# Fitting a helical minibinder to alpha-soluble NSF attachment protein

A phenylalanine stands out from a helix of our target, alpha-soluble NSF attachment protein, amid a hydrophobic stripe edged with acidic residues. An 80-residue minibinder covers this stripe, mainly with its first and fourth helices. The structures and the effect of every swap are inferred from computer predictions, and none has been measured.

Target sequence: MGRFTIAAKHHISIAEIFETELVDIEKAIAHYEQAADYYKGEESTSSANKCLLKVATYVAQLEQYQKAIEIYEQVGTNVMDSTLLKYSAKDYFFKAALCHFCVDMLNAKVSPN

Starting binder: SPEDRERIRARLSSIQERLERIVDRYAGSPEERRAVIRQVRRFLRRLERAETFEEFERLAGSPSFRRAIRNLIVGRPPEQ

## Helix 4 and the patch around Leu98

The first mutant is Ile73→Glu, on binder helix 4, where the isoleucine nestles among the target's Tyr65, Leu98, Cys99 and Cys102. The thing to know about this swap is that it greatly weakens the predicted interaction. No reliable docking emerges, probably because a carboxylate pays heavily for giving up water in such nonpolar surroundings.

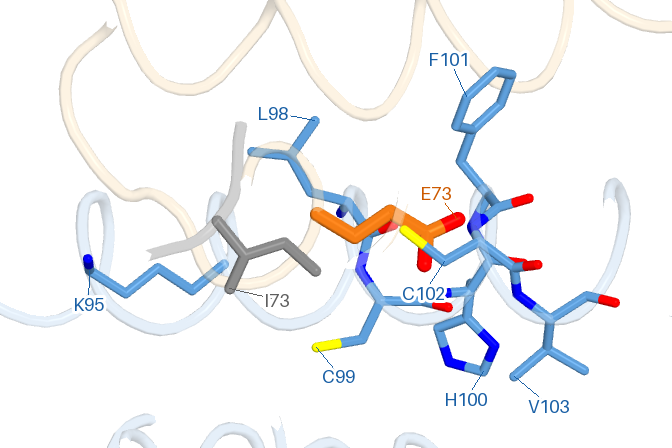
Ile73→Glu is overlaid on the earlier pose, with the old side chain gray, the new one orange, and target residues including Leu98, Cys99 and Cys102 blue. Only one of the repeated predictions is pictured each time, with dashes for its possible hydrogen bonds; the description keeps to bonds found in a majority of the models.

The next mutant pairs Ile73→Leu, in that same patch, with Leu19→Glu on helix 1, where the leucine touches the target's Phe101. This variant may well bind far less tightly than the starting design, according to the prediction. Its placement is uncertain. A charge beside the aromatic ring is the obvious suspect, but the altered branching at position 73 could also contribute.

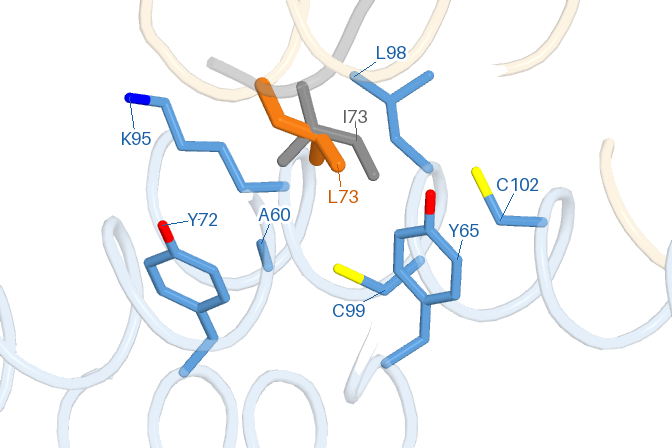
Ile73→Leu is shown among target residues including Tyr65, Leu98, Cys99 and Cys102.

Val74→Leu changes the neighboring binder residue, which rests on the target's Thr57. It would seem that this leaves predicted affinity much lower. There is no trustworthy complex to inspect, but since both residues are hydrophobic, I suspect that leucine's extra length or different shape fits poorly.

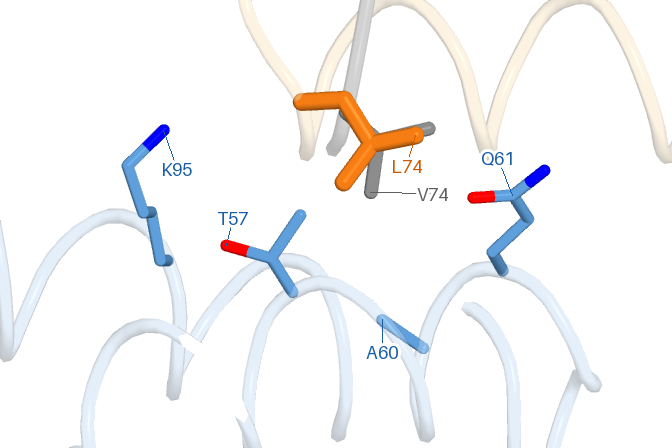
Val74→Leu is shown with target Thr57, Ala60, Gln61 and Lys95.

## Helix 1 along the aromatic stripe

Tyr26→Asn comes together with Glu57→Gln. The binder's tyrosine lies against target Phe93, Phe94 and Ala97, while its glutamate, on helix 3, only grazes target Lys109 and Pro112. The pair leaves the design a weaker binder in the prediction, without a well-defined position on the target. Losing the ring seems the likelier cause, although this mutant cannot separate the swaps.

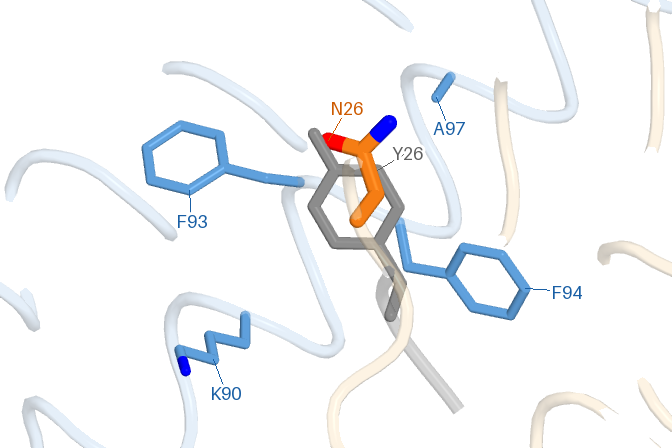
Tyr26→Asn is shown with target Lys90, Phe93, Phe94 and Ala97.

Ile22→Thr sits a turn earlier on helix 1, where isoleucine reaches the target's Phe94, Ala97, Leu98 and Phe101. With threonine introduced, computed affinity falls sharply, and the docking becomes unreliable. Threonine keeps the beta branch but is smaller and carries a hydroxyl, so it probably covers this greasy surface poorly.

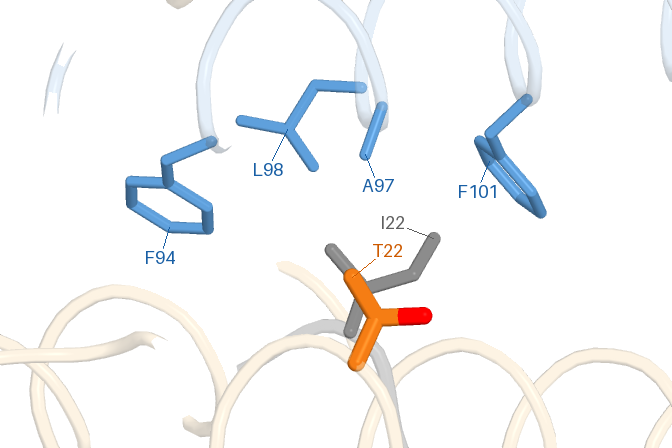
Ile22→Thr is overlaid on the earlier pose beside target Phe94, Ala97, Leu98 and Phe101.

Still on the starting design, Ile15→Met is combined with Arg18→Gln. Ile15 touches target Phe101 and Met105, while Arg18 leans on Phe101 and forms a salt bridge with target Asp104. Introducing the pair is predicted to raise binding, and this becomes the best design so far.

Met15 keeps the same partners, and Gln18 stays on Phe101 while hydrogen bonding to Asp104. The binder also shifts: its Arg11 finds the backbone of Asp104, and its Arg33 pairs with target Asp91 and touches Phe94. Binder Tyr26, Ile69 and Ile73 lose target Ala97, Cys102 and Tyr65, respectively. A flexible methionine and a shorter polar neighbor may let the helix settle better, but neither can be credited alone.

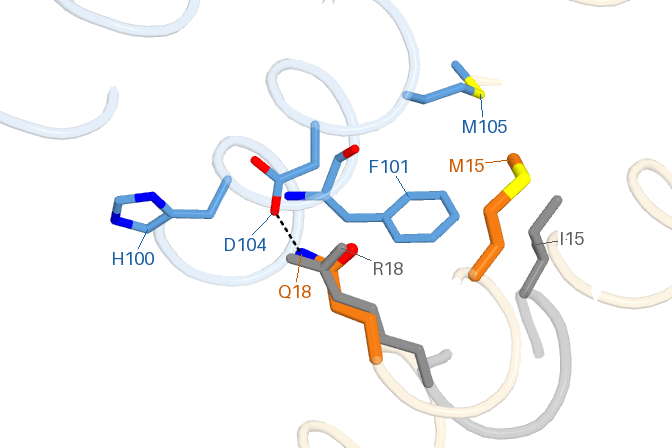
Ile15→Met and Arg18→Gln are shown with target His100, Phe101, Asp104 and Met105.

On that background, Arg11→Phe replaces the binder arginine that hydrogen bonds to the Asp104 backbone. What matters about this swap is that it strengthens the modelled interaction, so it is carried forward. The ring lies on target Met105 and Ala108, and the binder moves again. Its Met15 reaches Asp104, Val23 meets Phe94 and Tyr26 recovers Ala97, while its Arg33 and Ile37 leave Phe94 and the Asp91 salt bridge goes. Covering more nonpolar surface plausibly outweighs polar bonds that must compete with water.

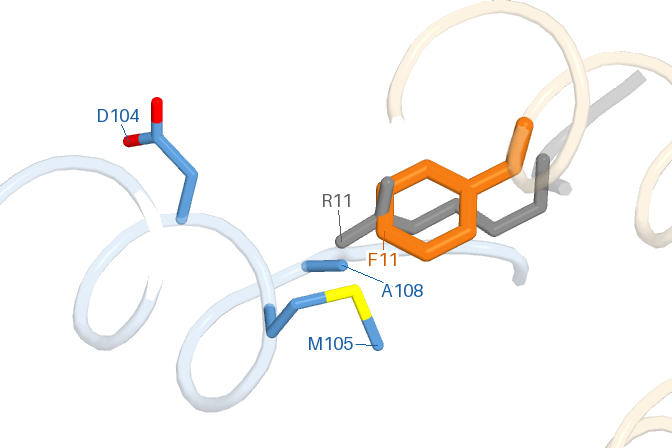
Arg11→Phe is shown with target Asp104, Met105 and Ala108.

Leu19→Ala shortens a binder side chain that meets target Phe101. Taken alone, this swap is expected to make the design bind far less tightly than the best so far. No convincing complex forms in the model. Alanine suits a helix and adds no charge, so the likely problem is missing bulk, whether against the ring or within the binder itself.

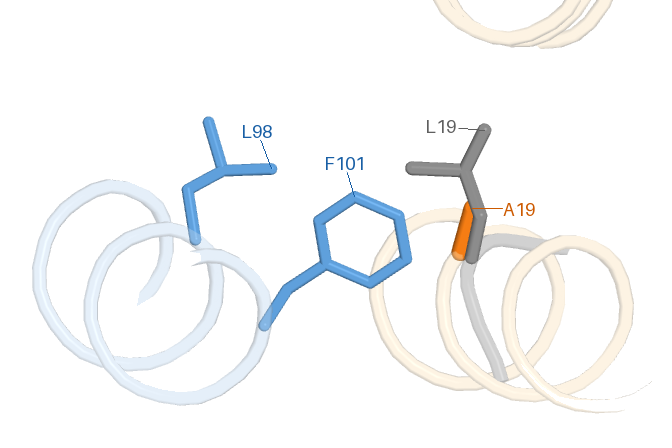
Leu19→Ala is overlaid on the earlier pose beside target Leu98 and Phe101.

## The face shared by helices 1 and 4

The next mutant combines Tyr26→Phe with Arg70→His. The tyrosine contacts target Phe93, Phe94 and Ala97, and the arginine, on helix 4, lies along target Gln61 and forms a salt bridge with Glu63. These swaps would seem to leave computed affinity far lower, with the binder's position unresolved. Histidine is shorter and mostly neutral, so it would struggle to keep the bridge, but the tyrosine hydroxyl may matter too.

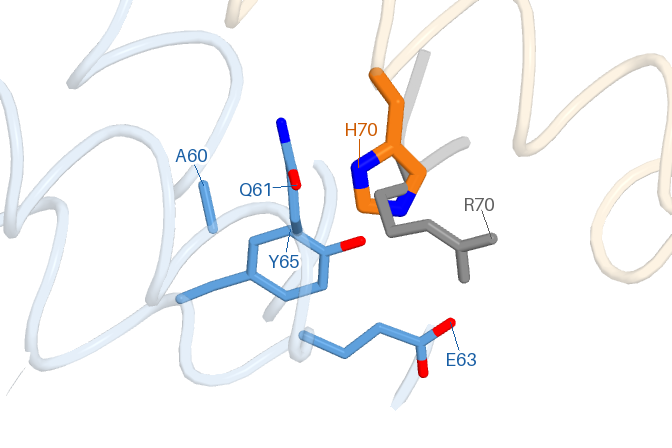
Arg70→His is shown with target Ala60, Gln61, Glu63 and Tyr65.

Ile69→Leu moves the branch point of a helix 4 side chain that, in the current design, touches target Cys102 and Met105. The swap leaves the design a stronger predicted binder, and it is kept. Leu69 holds both partners and adds target Leu106, while binder Phe11 now reaches target Val110. Volume is unchanged, so the gain probably comes from shape, perhaps helped by leucine's greater liking for helices.

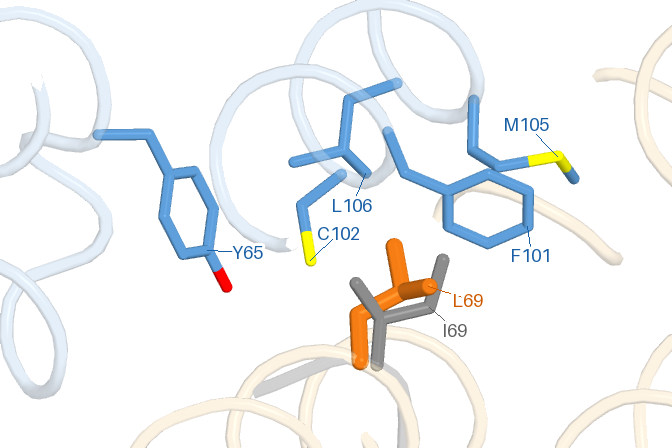
Ile69→Leu is shown among target residues including Cys102, Met105 and Leu106.

Leu19→Ala now returns with Leu69 in place, again changing the binder leucine that faces target Phe101. With alanine introduced, modelled affinity falls steeply, and the complex is again poorly defined. The improvement on helix 4 apparently cannot make up for the missing side chain on helix 1.

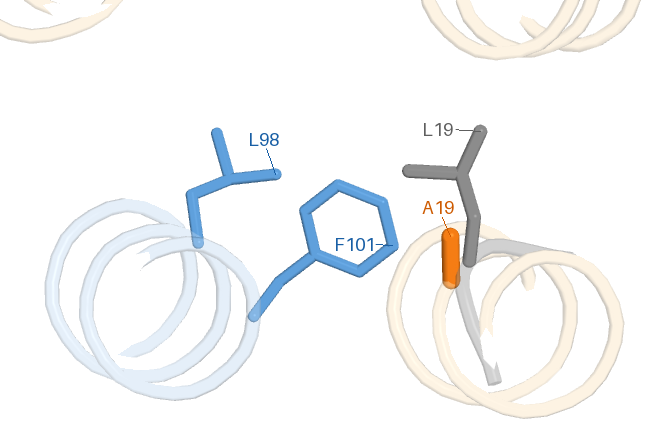
Leu19→Ala is overlaid on the pose of the Leu69 design beside target Leu98 and Phe101.

## Around Phe94 and Leu98

Glu32→Gln neutralizes a residue on binder helix 2 that rests against target Phe94. Introducing it leaves predicted binding essentially intact, and the best design so far keeps its glutamate. Glutamine makes the same contact, suggesting that the charge matters little here.

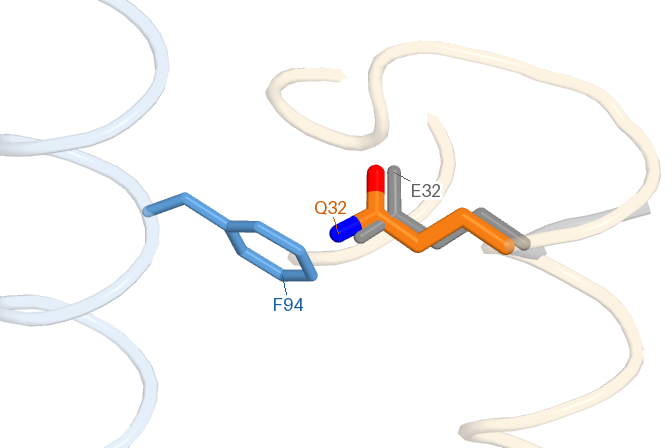
Glu32→Gln is shown with target Phe94.

Glu32→Gln then appears alongside Leu72→Ile, at a helix 4 position touching target Phe101. The thing to know about this pair is that it weakens the computed interaction. Gln32 stays on Phe94, and Ile72 touches Leu98 as well as Phe101. Elsewhere, binder Arg66 gains target Leu106, and binder Ile73 loses target Ala60. Because glutamine alone made little difference, suspicion falls on Ile72. The contacts do not clearly explain the loss, though a beta branch may sit awkwardly in this part of the helix.

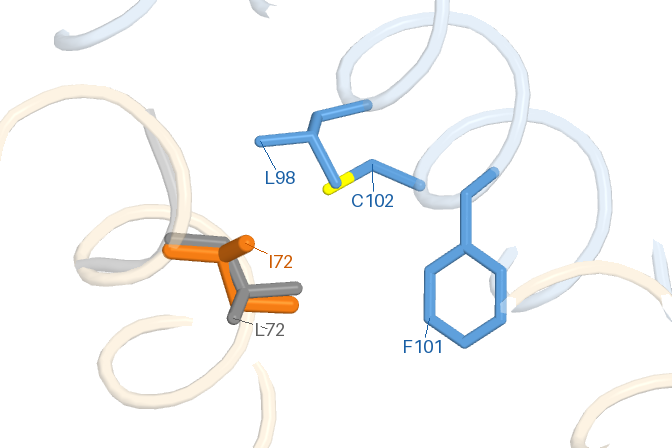
Leu72→Ile is shown with target Leu98, Phe101 and Cys102.

Gly28→Ser lies in the binder loop after helix 1, where glycine has no lasting contact with the target. Taken alone, this variant may well bind as tightly as the best design so far, by prediction, and it is not adopted. Serine finds no steady partner either, which probably explains the indifference, although binder Ile22 slips off target Leu98.

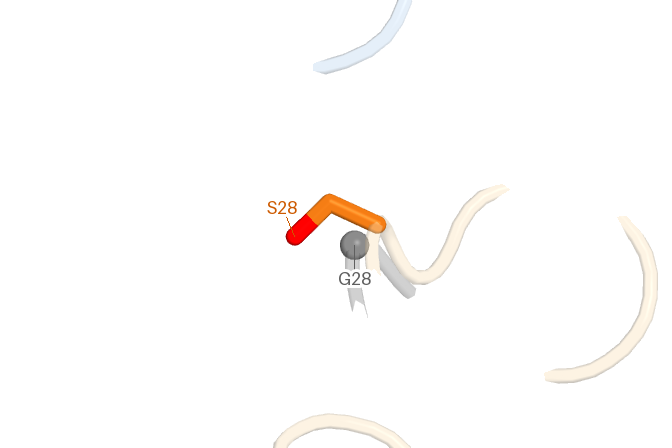
Gly28→Ser is shown with no target residue near enough to draw.

Ile73→Val trims the binder residue now seated among target Ala60, Leu98, Cys99 and Cys102. It would seem that predicted affinity stays about where it was, and isoleucine is retained. Valine keeps Leu98 and Cys99, and its backbone hydrogen bonds to target Lys95, while binder Ile22 loses Leu98. The patch apparently accepts a smaller beta-branched hydrophobe, with the new bond perhaps offsetting the lost packing.

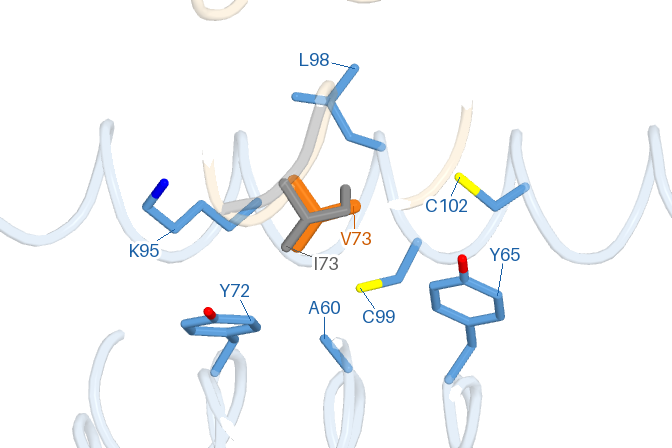
Ile73→Val is shown among target residues including Ala60, Lys95, Leu98, Cys99 and Cys102.

Tyr26→Ser changes the binder residue lying across target Phe93, Phe94 and Ala97. It leaves the design a much weaker binder in the prediction, with no dependable docking. This swap isolates position 26, and the likely reason, loss of a broad ring against the target's aromatics, also fits the earlier asparagine mutant. Whether phenylalanine alone would suffice remains open.

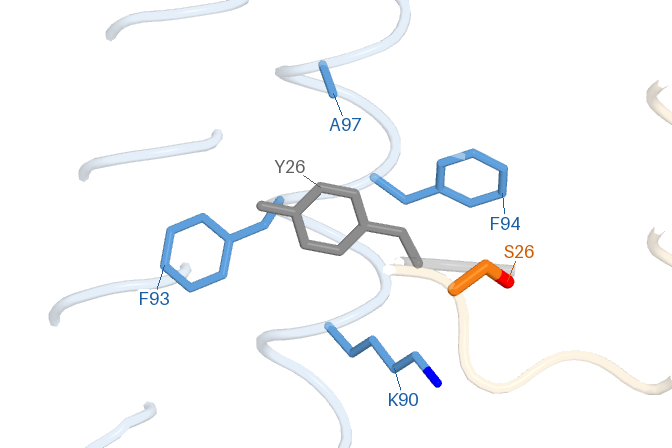
Tyr26→Ser is overlaid on the earlier pose beside target Lys90, Phe93, Phe94 and Ala97.

## The interface as a whole

The best design overall carries Arg11→Phe, Ile15→Met, Arg18→Gln and Ile69→Leu. Its interface is confidently modelled, and its predicted binding is far better than that of the start.

Final binder: SPEDRERIRAFLSSMQEQLERIVDRYAGSPEERRAVIRQVRRFLRRLERAETFEEFERLAGSPSFRRALRNLIVGRPPEQ

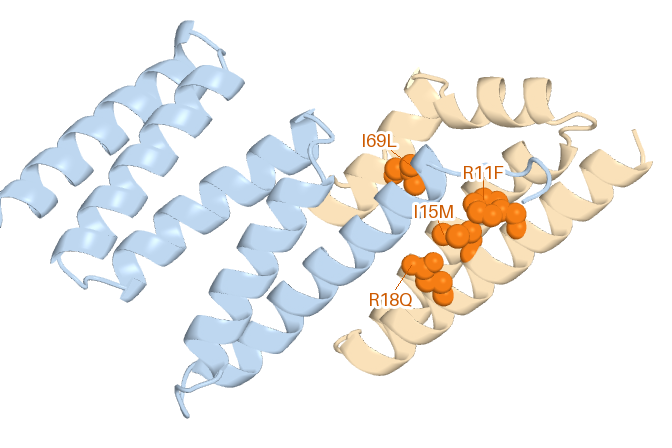
The final complex is shown with the target pale blue, the binder pale orange, and side chains that differ from the start as orange spheres.

The predictions favor continuous hydrophobic cover from the target's Phe93 to its Val110. On binder helix 1, that means leucine at 19 against Phe101, isoleucine at 22 and tyrosine at 26 around Phe94, and phenylalanine at 11 over Met105 and Ala108. Met15 and Gln18 are favored as a pair, with the glutamine giving target Asp104 a polar partner.

On helix 4, they favor particular shapes: leucine at 69 and probably 72, isoleucine or valine at 73, and valine over leucine at 74. Binder Arg66 and Arg70 complement target Glu63, although neither was changed alone, while binder positions 28 and 32 tolerate the mild swaps tried. The predictions argue against putting charged or small polar residues on the hydrophobic stripe, cutting back Leu19, or assuming that one branched hydrophobe can always stand in for another.